The target is a type II toxin-antitoxin system Phd/YefM family antitoxin from a Gammaproteobacteria bacterium.

Target sequence: MSANGCCLYRAEMGYSRRELLRELPSAVSPYETSLQDDGVVAISCNGRLARLVISNDRNRRIGSLSLPVIDVTIDFENFTERQYAEFVERFRTRLHRGGG

Starting nanobody, numbered sequentially: EVQLQASGGGFVQPGGSLRLSCAASGYTSGFPVMGWFRQAPGKEREFVSAIINFLTVRTYYADSVKGRFTISRDNSKNTVYLQMNSLRAEDTATYYCAPALSFSSGRPDKYFDYWGQGTQVTVSS

Computed backbone of the complex, before any changes:
Amino acid sequence: MSANGCCLYRAEMGYSRRELLRELPSAVSPYETSLQDDGVVAISCNGRLARLVISNDRNRRIGSLSLPVIDVTIDFENFTERQYAEFVERFRTRLHRGGG
Amino acid sequence: EVQLQASGGGFVQPGGSLRLSCAASGYTSGFPVMGWFRQAPGKEREFVSAIINFLTVRTYYADSVKGRFTISRDNSKNTVYLQMNSLRAEDTATYYCAPALSFSSGRPDKYFDYWGQGTQVTVSS
């Protein structure tokens, strides 16, 4: 199976960068995670590679509260569309924070 | 609020060329996927081209435009261009640009709901 770019997923998440990096290994289990020198997180399993980048660290005001928000972008290599959909569904579910 | 401005359309003879541009404005940090779409009267909007600027730059084209159209991006201006060469009557349409939230199967598959105003391209003999 040749290396192919399959898919890309982008979402806004109510996390700080540090929180996401801390939670990510368990959220994408059984994939292995590795934070690269350039800040990309490599998420791999059996030749499948997802590369995750956190960007646009900011805060959102809700009344008097200031809560962290980031953008997460994931590029997928050697995933089938089914594997991509399963990964994204699990990722979203495991990292979902309440309030909807 | 994100606003998108497609421009550069016009009237051209078959075989001619046009260059479209799309600038995003509003409070955004840029979009990793930008797409061009077109809609002719009485037809559904169809995918034309997309550019992914994330880790590496990748470009994608609908079969009907491969070899004739080239998508590019000016990172310093958050602007995407569509160079259209060898234009044909069937390229006549309103052209729209839109950012995308996801990309699979060689095309964007989830979009922001910000189509903006399109730009008219008319190719007539």

All structures and outcomes here are computed rather than measured, and real binding may differ.

Q: In the starting template, R58 forms a salt bridge with target D75, and F103 pairs backbones with target L8. In which direction does binding move for the R58S, F103V variant?

A: Downward: predicted binding deteriorates, and the template stays. The variant cannot be placed reliably, so the missing positive charge is only a possible cause.

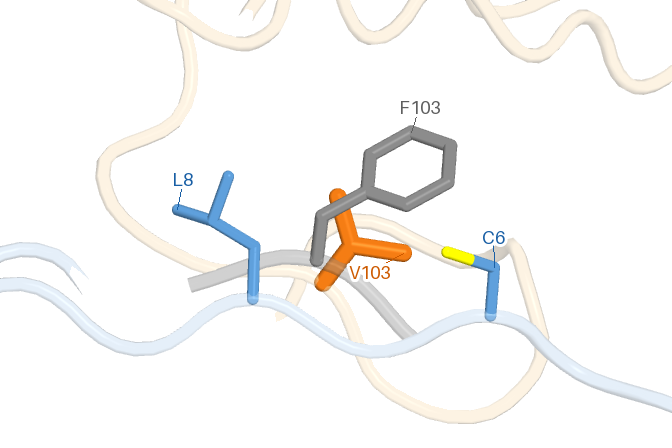
F103V is shown near target C6 and L8, with the old side chain gray, the new one orange and target residues blue. The close-ups each come from a single predicted structure, whose polar contacts are dashed; the description keeps to bonds found in a majority of the models.

Q: Binder F54 rests on target strand residues L8, V53, T73 and D75, while binder S102 grazes target L8, Y9 and Y84. Could F54N with S102V weaken the interaction?

A: Yes, it is predicted to weaken it greatly. No dependable pose emerges, but small, polar asparagine probably covers this partly hydrophobic patch poorly.

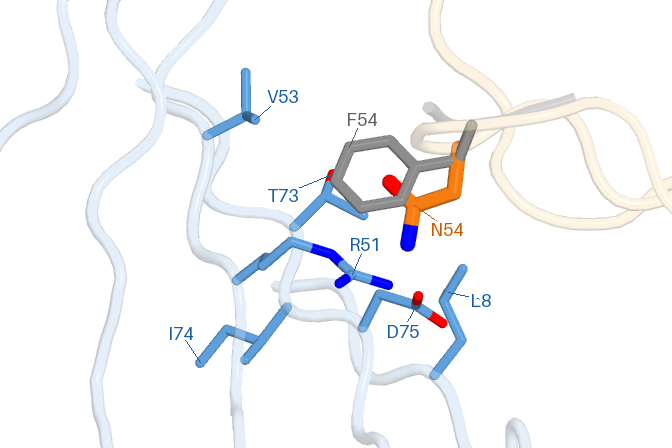
F54N is overlaid on the template's pose beside target L8, V53, T73 and D75.

Q: Next to F54 in CDR2, binder L55 lies against target R51. What is the net effect of F54D with L55H?

A: A large net loss in predicted binding, with no trustworthy pose. Both changes replace hydrophobic side chains, and aspartate may also repel target D75.

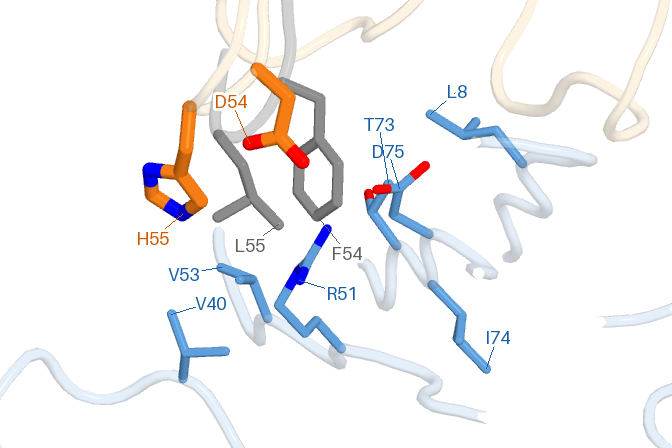
F54D and L55H are overlaid on the template's pose near target L8, R51, V53 and D75.

Q: Would L55P with F103M, changing the residues that meet target R51 and L8, disrupt binding?

A: Yes, modelled binding is severely disrupted. The new contacts are uncertain, though proline could distort CDR2 beside F54.

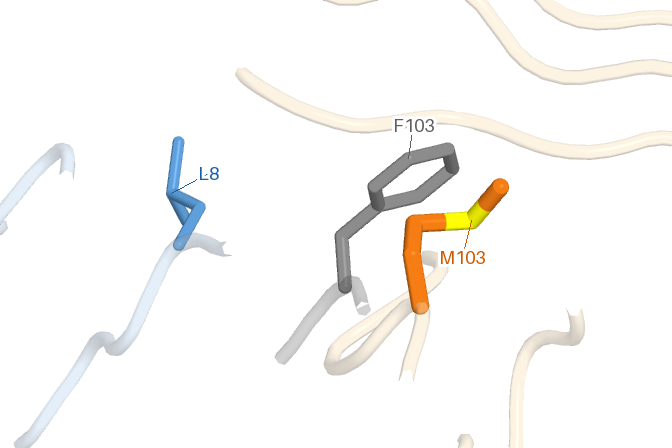
F103M is overlaid on the template's pose beside target L8.

Q: Binder R58 pairs with target D75, and binder S105 hydrogen-bonds to E81 on a target helix. What would you expect from R58P with S105A?

A: Much weaker predicted binding. No pose is reliable, but proline may bend the backbone as well as removing a charge, and alanine lacks serine's hydroxyl.

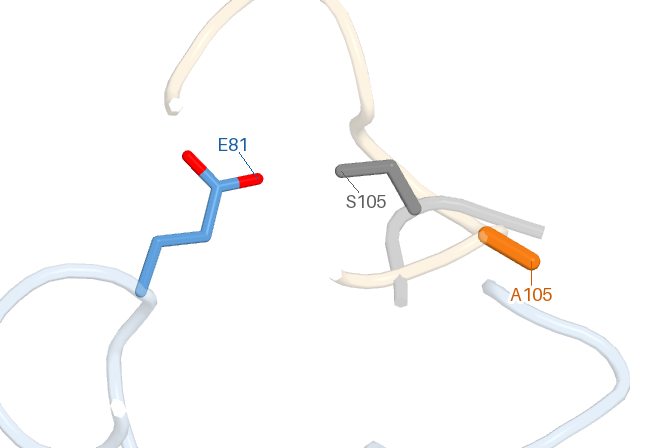
S105A is shown beside target E81.

Q: Binder F54 covers the patch around target V53, and binder S104 touches target C7. What's the verdict on F54L with S104T?

A: Unfavorable: far weaker predicted binding, without a settled pose. Leucine may be too small to replace the ring, or threonine may crowd CDR3.

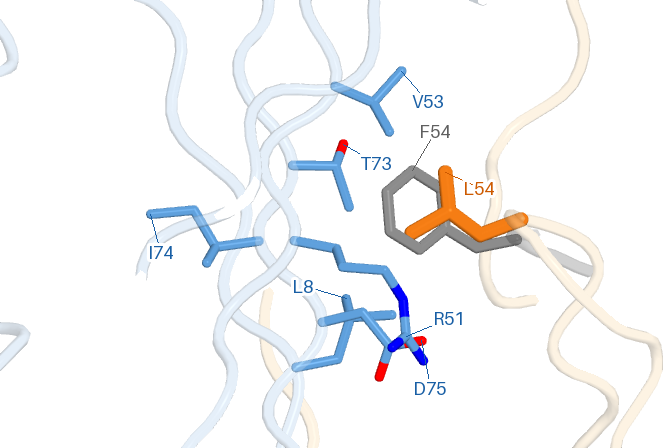
F54L is shown among target L8, V53, T73 and D75.

Q: Binder L55 leans on target R51, and binder S102 skims target L8, Y9 and Y84. Which way does binding move with L55A and S102R?

A: Sharply downward in the prediction, so the starting template still stands. Placement is uncertain; alanine may sacrifice packing while arginine may not fit.

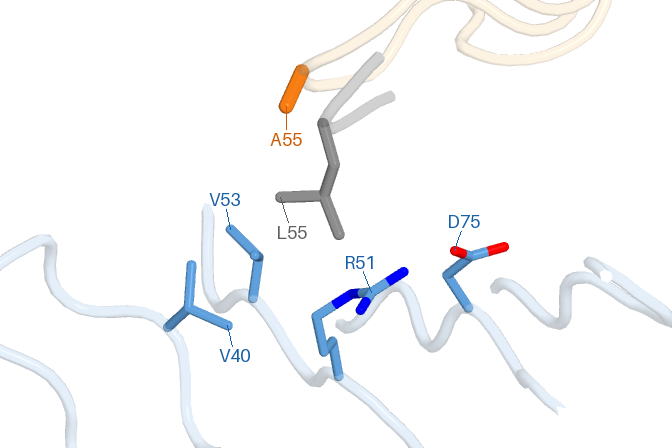
L55A is overlaid on the template's pose near target V40, R51, V53 and D75.

Q: Binder T56 has no consistent contact, and binder L101 pairs backbones with target R10. Could T56R with L101D weaken the interaction?

A: Unlikely; it is predicted to strengthen it, and this variant becomes the template. R56 forms a salt bridge with target D75 and a hydrogen bond to the target F76 backbone, despite lying near positive target R51. D101 keeps the backbone pairing and adds packing and a salt bridge with target R10, while binder S105 loses a hydrogen bond to target E81. Complementary charges probably help, though neither change is isolated.

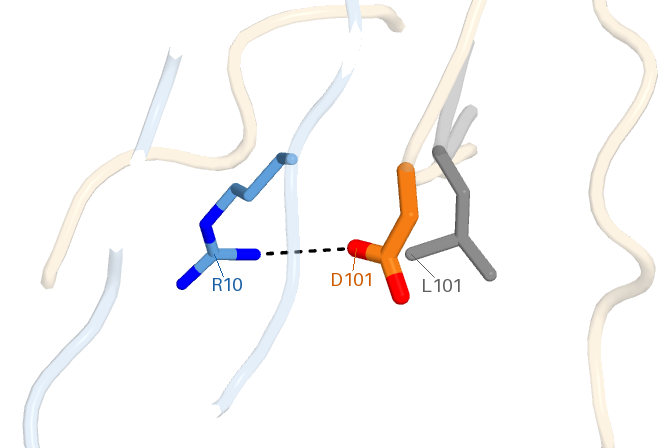
L101D is shown beside target R10.

Q: Binder D101 now holds target R10, and the binder's S105 backbone bonds to target E81. What is the net effect of D101A with S105T?

A: No appreciable effect is predicted, and the template stays. A101 keeps only packing against target R10, while T105 pairs backbones with target C6. Either the salt bridge is dispensable or the new bond compensates.

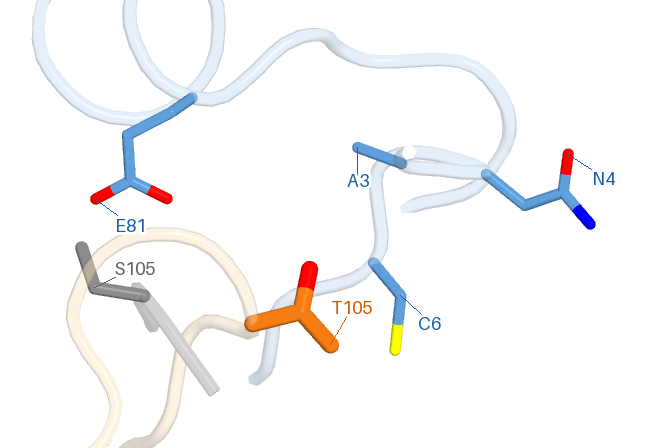
S105T is shown with target A3, N4, C6 and E81.

Q: Binder Y27 makes no lasting contact, while binder R56 engages target D75 and F76. Would Y27H with R56Y disrupt binding?

A: No, predicted binding looks undisturbed, and the template is retained. H27 remains unengaged, and Y56 only brushes target R51 and D75. Relief from repulsion by target R51 may offset the lost bonds.

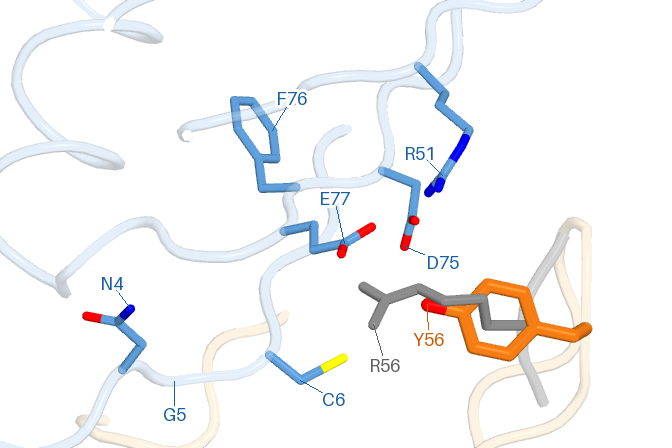
R56Y is shown near target R51, D75, F76 and E77.

Q: Binder S105 bonds through its backbone to target E81, and binder D113 has no regular partner. What would you expect from S105P with D113K?

A: Stronger predicted binding, making this the new template. P105 nestles against target E81, the binder's G106 backbone takes over the hydrogen bond, and binder R56 gains packing with target E77. Proline may steady CDR3 in a suitable shape. K113 makes no stable contact, but an indirect contribution remains possible.

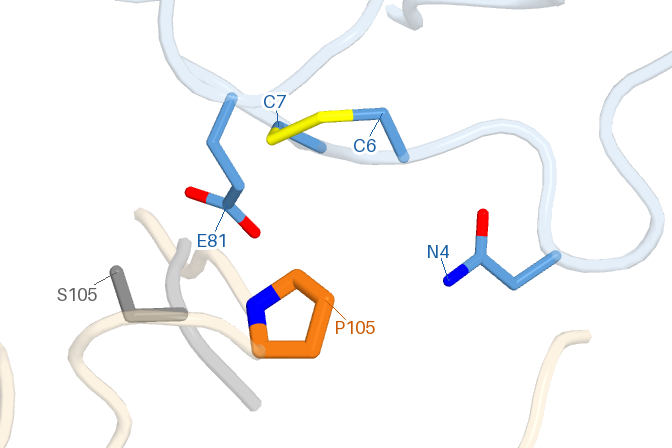
S105P is shown with target N4, C6, C7 and E81.

Q: Binder L55 sits against target R51 and V53, and the binder's G106 backbone bonds to target E81. What's the verdict on L55E with G106V?

A: Unfavorable: much weaker predicted binding. E55 keeps those neighbors but also meets target D75, possibly an unwelcome like charge. V106 touches target E81 without the hydrogen bond, and binder S104 and P105 lose their packing with target Y84 and E81, suggesting a displaced loop.

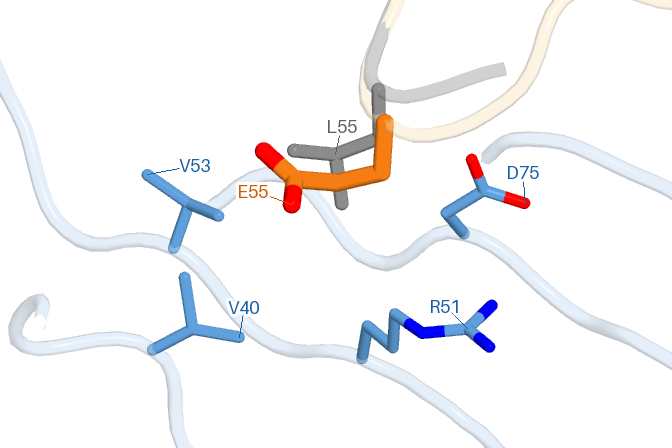
L55E is shown among target V40, R51, V53 and D75.

Q: Binder F54 spans target L8, V53, T73 and D75, and binder F103 pairs backbones with target L8. Which way does binding move with F54L and F103Y?

A: Downward: predicted binding deteriorates greatly. Y103 preserves the backbone bond, but L54 reaches only target T73, making the lost CDR2 ring the likelier cause.

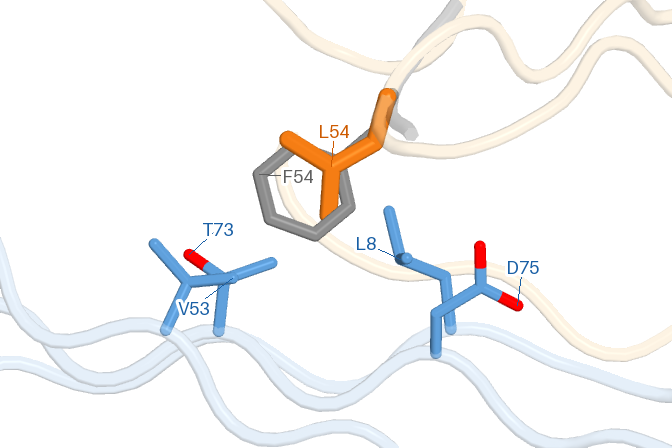
F54L is shown against target L8, V53, T73 and D75.

Q: Binder V33 and Y111 lightly touch target L8 and Y84, respectively. Could V33L with Y111S weaken the interaction?

A: Yes, a large weakening is predicted. L33 presses against target L8 and binder R58 gains a bond to the target C7 backbone, but S111 disengages. Binder S102 loses its bond to target R10, and binder S104 its packing with target C7. Added bulk or lost aromatic support may shift CDR3.

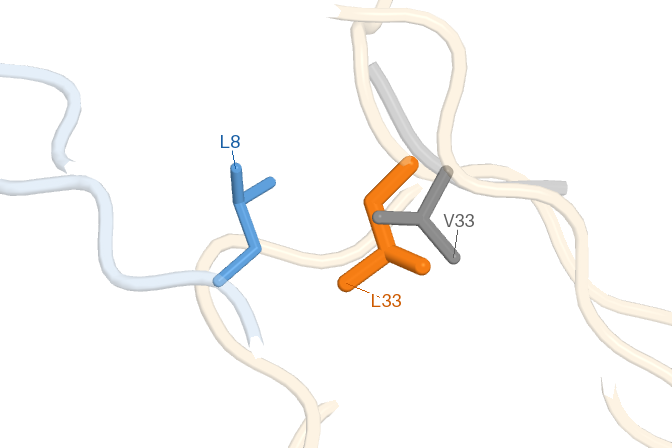
V33L is shown beside target L8.

Q: The binder's G30 backbone bonds to target R10, while binder R58 pairs with target D75 and bonds to the target G5 and F76 backbones. What is the net effect of G30Y with R58V?

A: Essentially none is predicted, and the template stays. Y30 keeps the backbone bond, V58 has no stable partner, and binder P105 loses its packing with target E81. The contacts do not explain this tolerance, though binder R56 may satisfy target D75 alone.

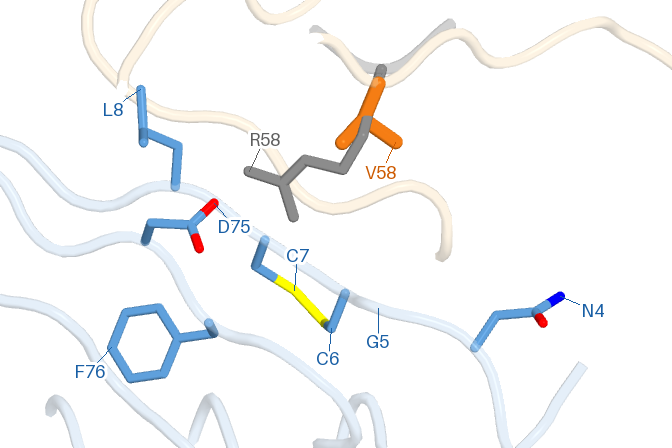
R58V is shown near target G5, D75 and F76.

Q: Would F54I with R58H, replacing the ring over target L8 and V53 and an arginine paired with target D75, disrupt binding?

A: Yes, computed binding falls steeply. I54 contacts only target T73, and H58 scarcely reaches target D75. Binder R56 loses its contacts with target F76 and E77, and binder D101 its packing with target R10. Since the R58V variant is tolerated, F54I is the stronger suspect.

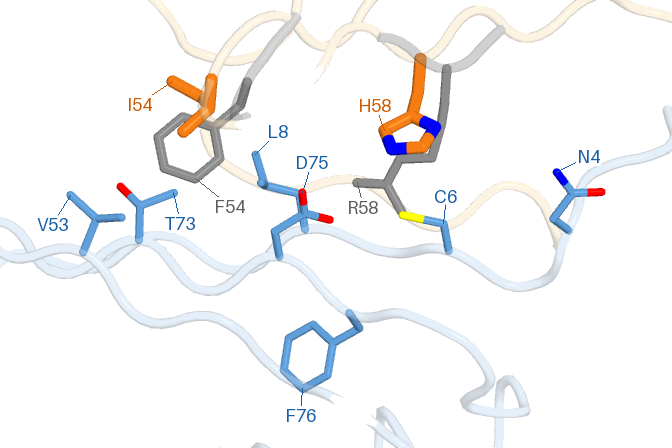
R58H and F54I are shown with target L8, V53, T73, D75 and F76.

Q: Binder S102 hydrogen-bonds to the target R10 backbone, and binder Y111 grazes target Y84. What would you expect from S102G with Y111T?

A: Far weaker predicted binding. G102 merely skims target L8, and T111 disengages. Binder S104 loses packing with target C7 and Y84, as does binder P105 with target E81. Flexible glycine, the missing tyrosine or both may loosen CDR3.

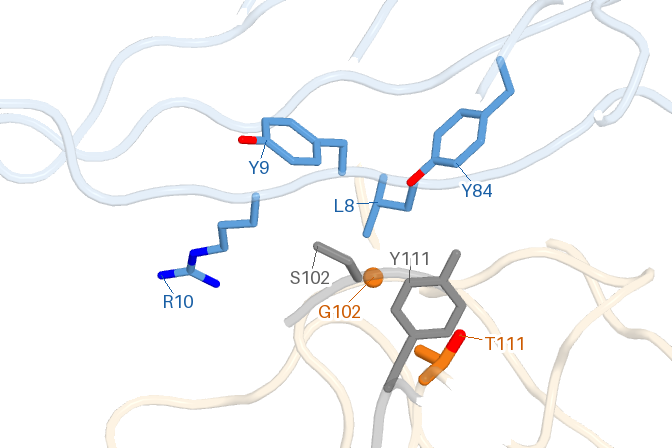
S102G and Y111T are shown with target L8, Y9, R10 and Y84.

Q: Binder F54 covers the target's strand patch, and binder R58 bonds to target G5, D75 and F76. What's the verdict on F54L with R58W?

A: Unfavorable: much weaker predicted binding. W58 lies against target A3, N4, G5 and E77, and binder I52, L55 and R56 find new packing. However, L54 misses target V53, and binder R56 loses its links to target D75, F76 and E77. The added packing apparently cannot replace these.

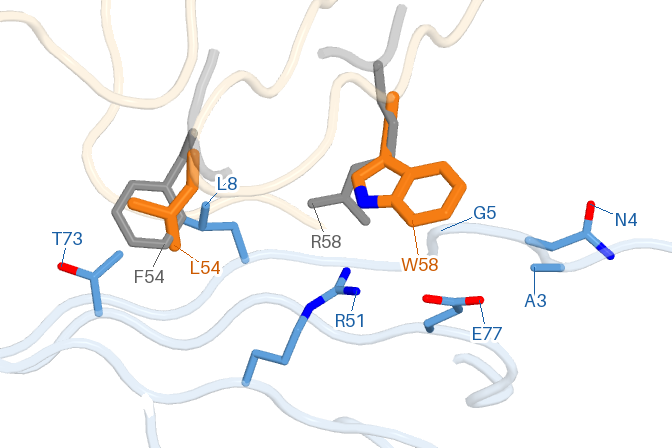
R58W and F54L are shown near target A3, N4, G5, L8, T73 and E77.

Q: Binder R56 engages target D75, F76 and E77, and the binder's G106 backbone bonds to target E81. Which way does binding move with R56K and G106Q?

A: Far downward in the prediction. K56 only brushes target E77, and Q106 trades the hydrogen bond for packing with target E81. Binder S104 and P105 lose the same packing as in the G106V variant. Given the tolerated R56Y variant, losing glycine may matter more.

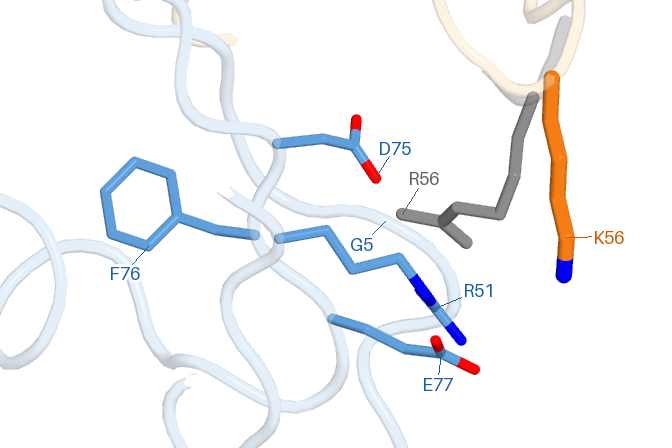
R56K is shown near target R51, D75, F76 and E77.

The best design carries T56R, L101D, S105P and D113K. It is predicted to bind far better than the start, with moderate confidence in its interface.

Final sequence: EVQLQASGGGFVQPGGSLRLSCAASGYTSGFPVMGWFRQAPGKEREFVSAIINFLRVRTYYADSVKGRFTISRDNSKNTVYLQMNSLRAEDTATYYCAPADSFSPGRPDKYFKYWGQGTQVTVSS

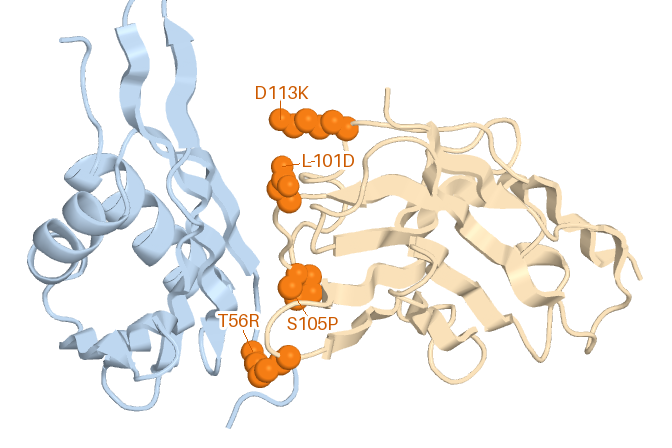
The final complex shows the target in pale blue, the binder in pale orange and the changed side chains as orange spheres.

The predictions favor phenylalanine at binder position 54, covering target L8, V53, T73 and D75, and leucine at 55 against target R51 and V53. Every variant replacing either fares far worse, although each carries a second change. They also favor binder R56 and D101 together, facing target D75 and R10. These charges and binder R58 each appear replaceable in some combinations.

In CDR3, the predictions favor preserving shape and backbone bonds: binder S102 and F103 along target R10 and L8, a small S104 by target C7 and Y84, and P105 followed by G106 at target E81. They argue against prolines at binder positions 55 and 58, side chains at 106, and shrinking binder Y111, which may support the loop despite hardly touching the target.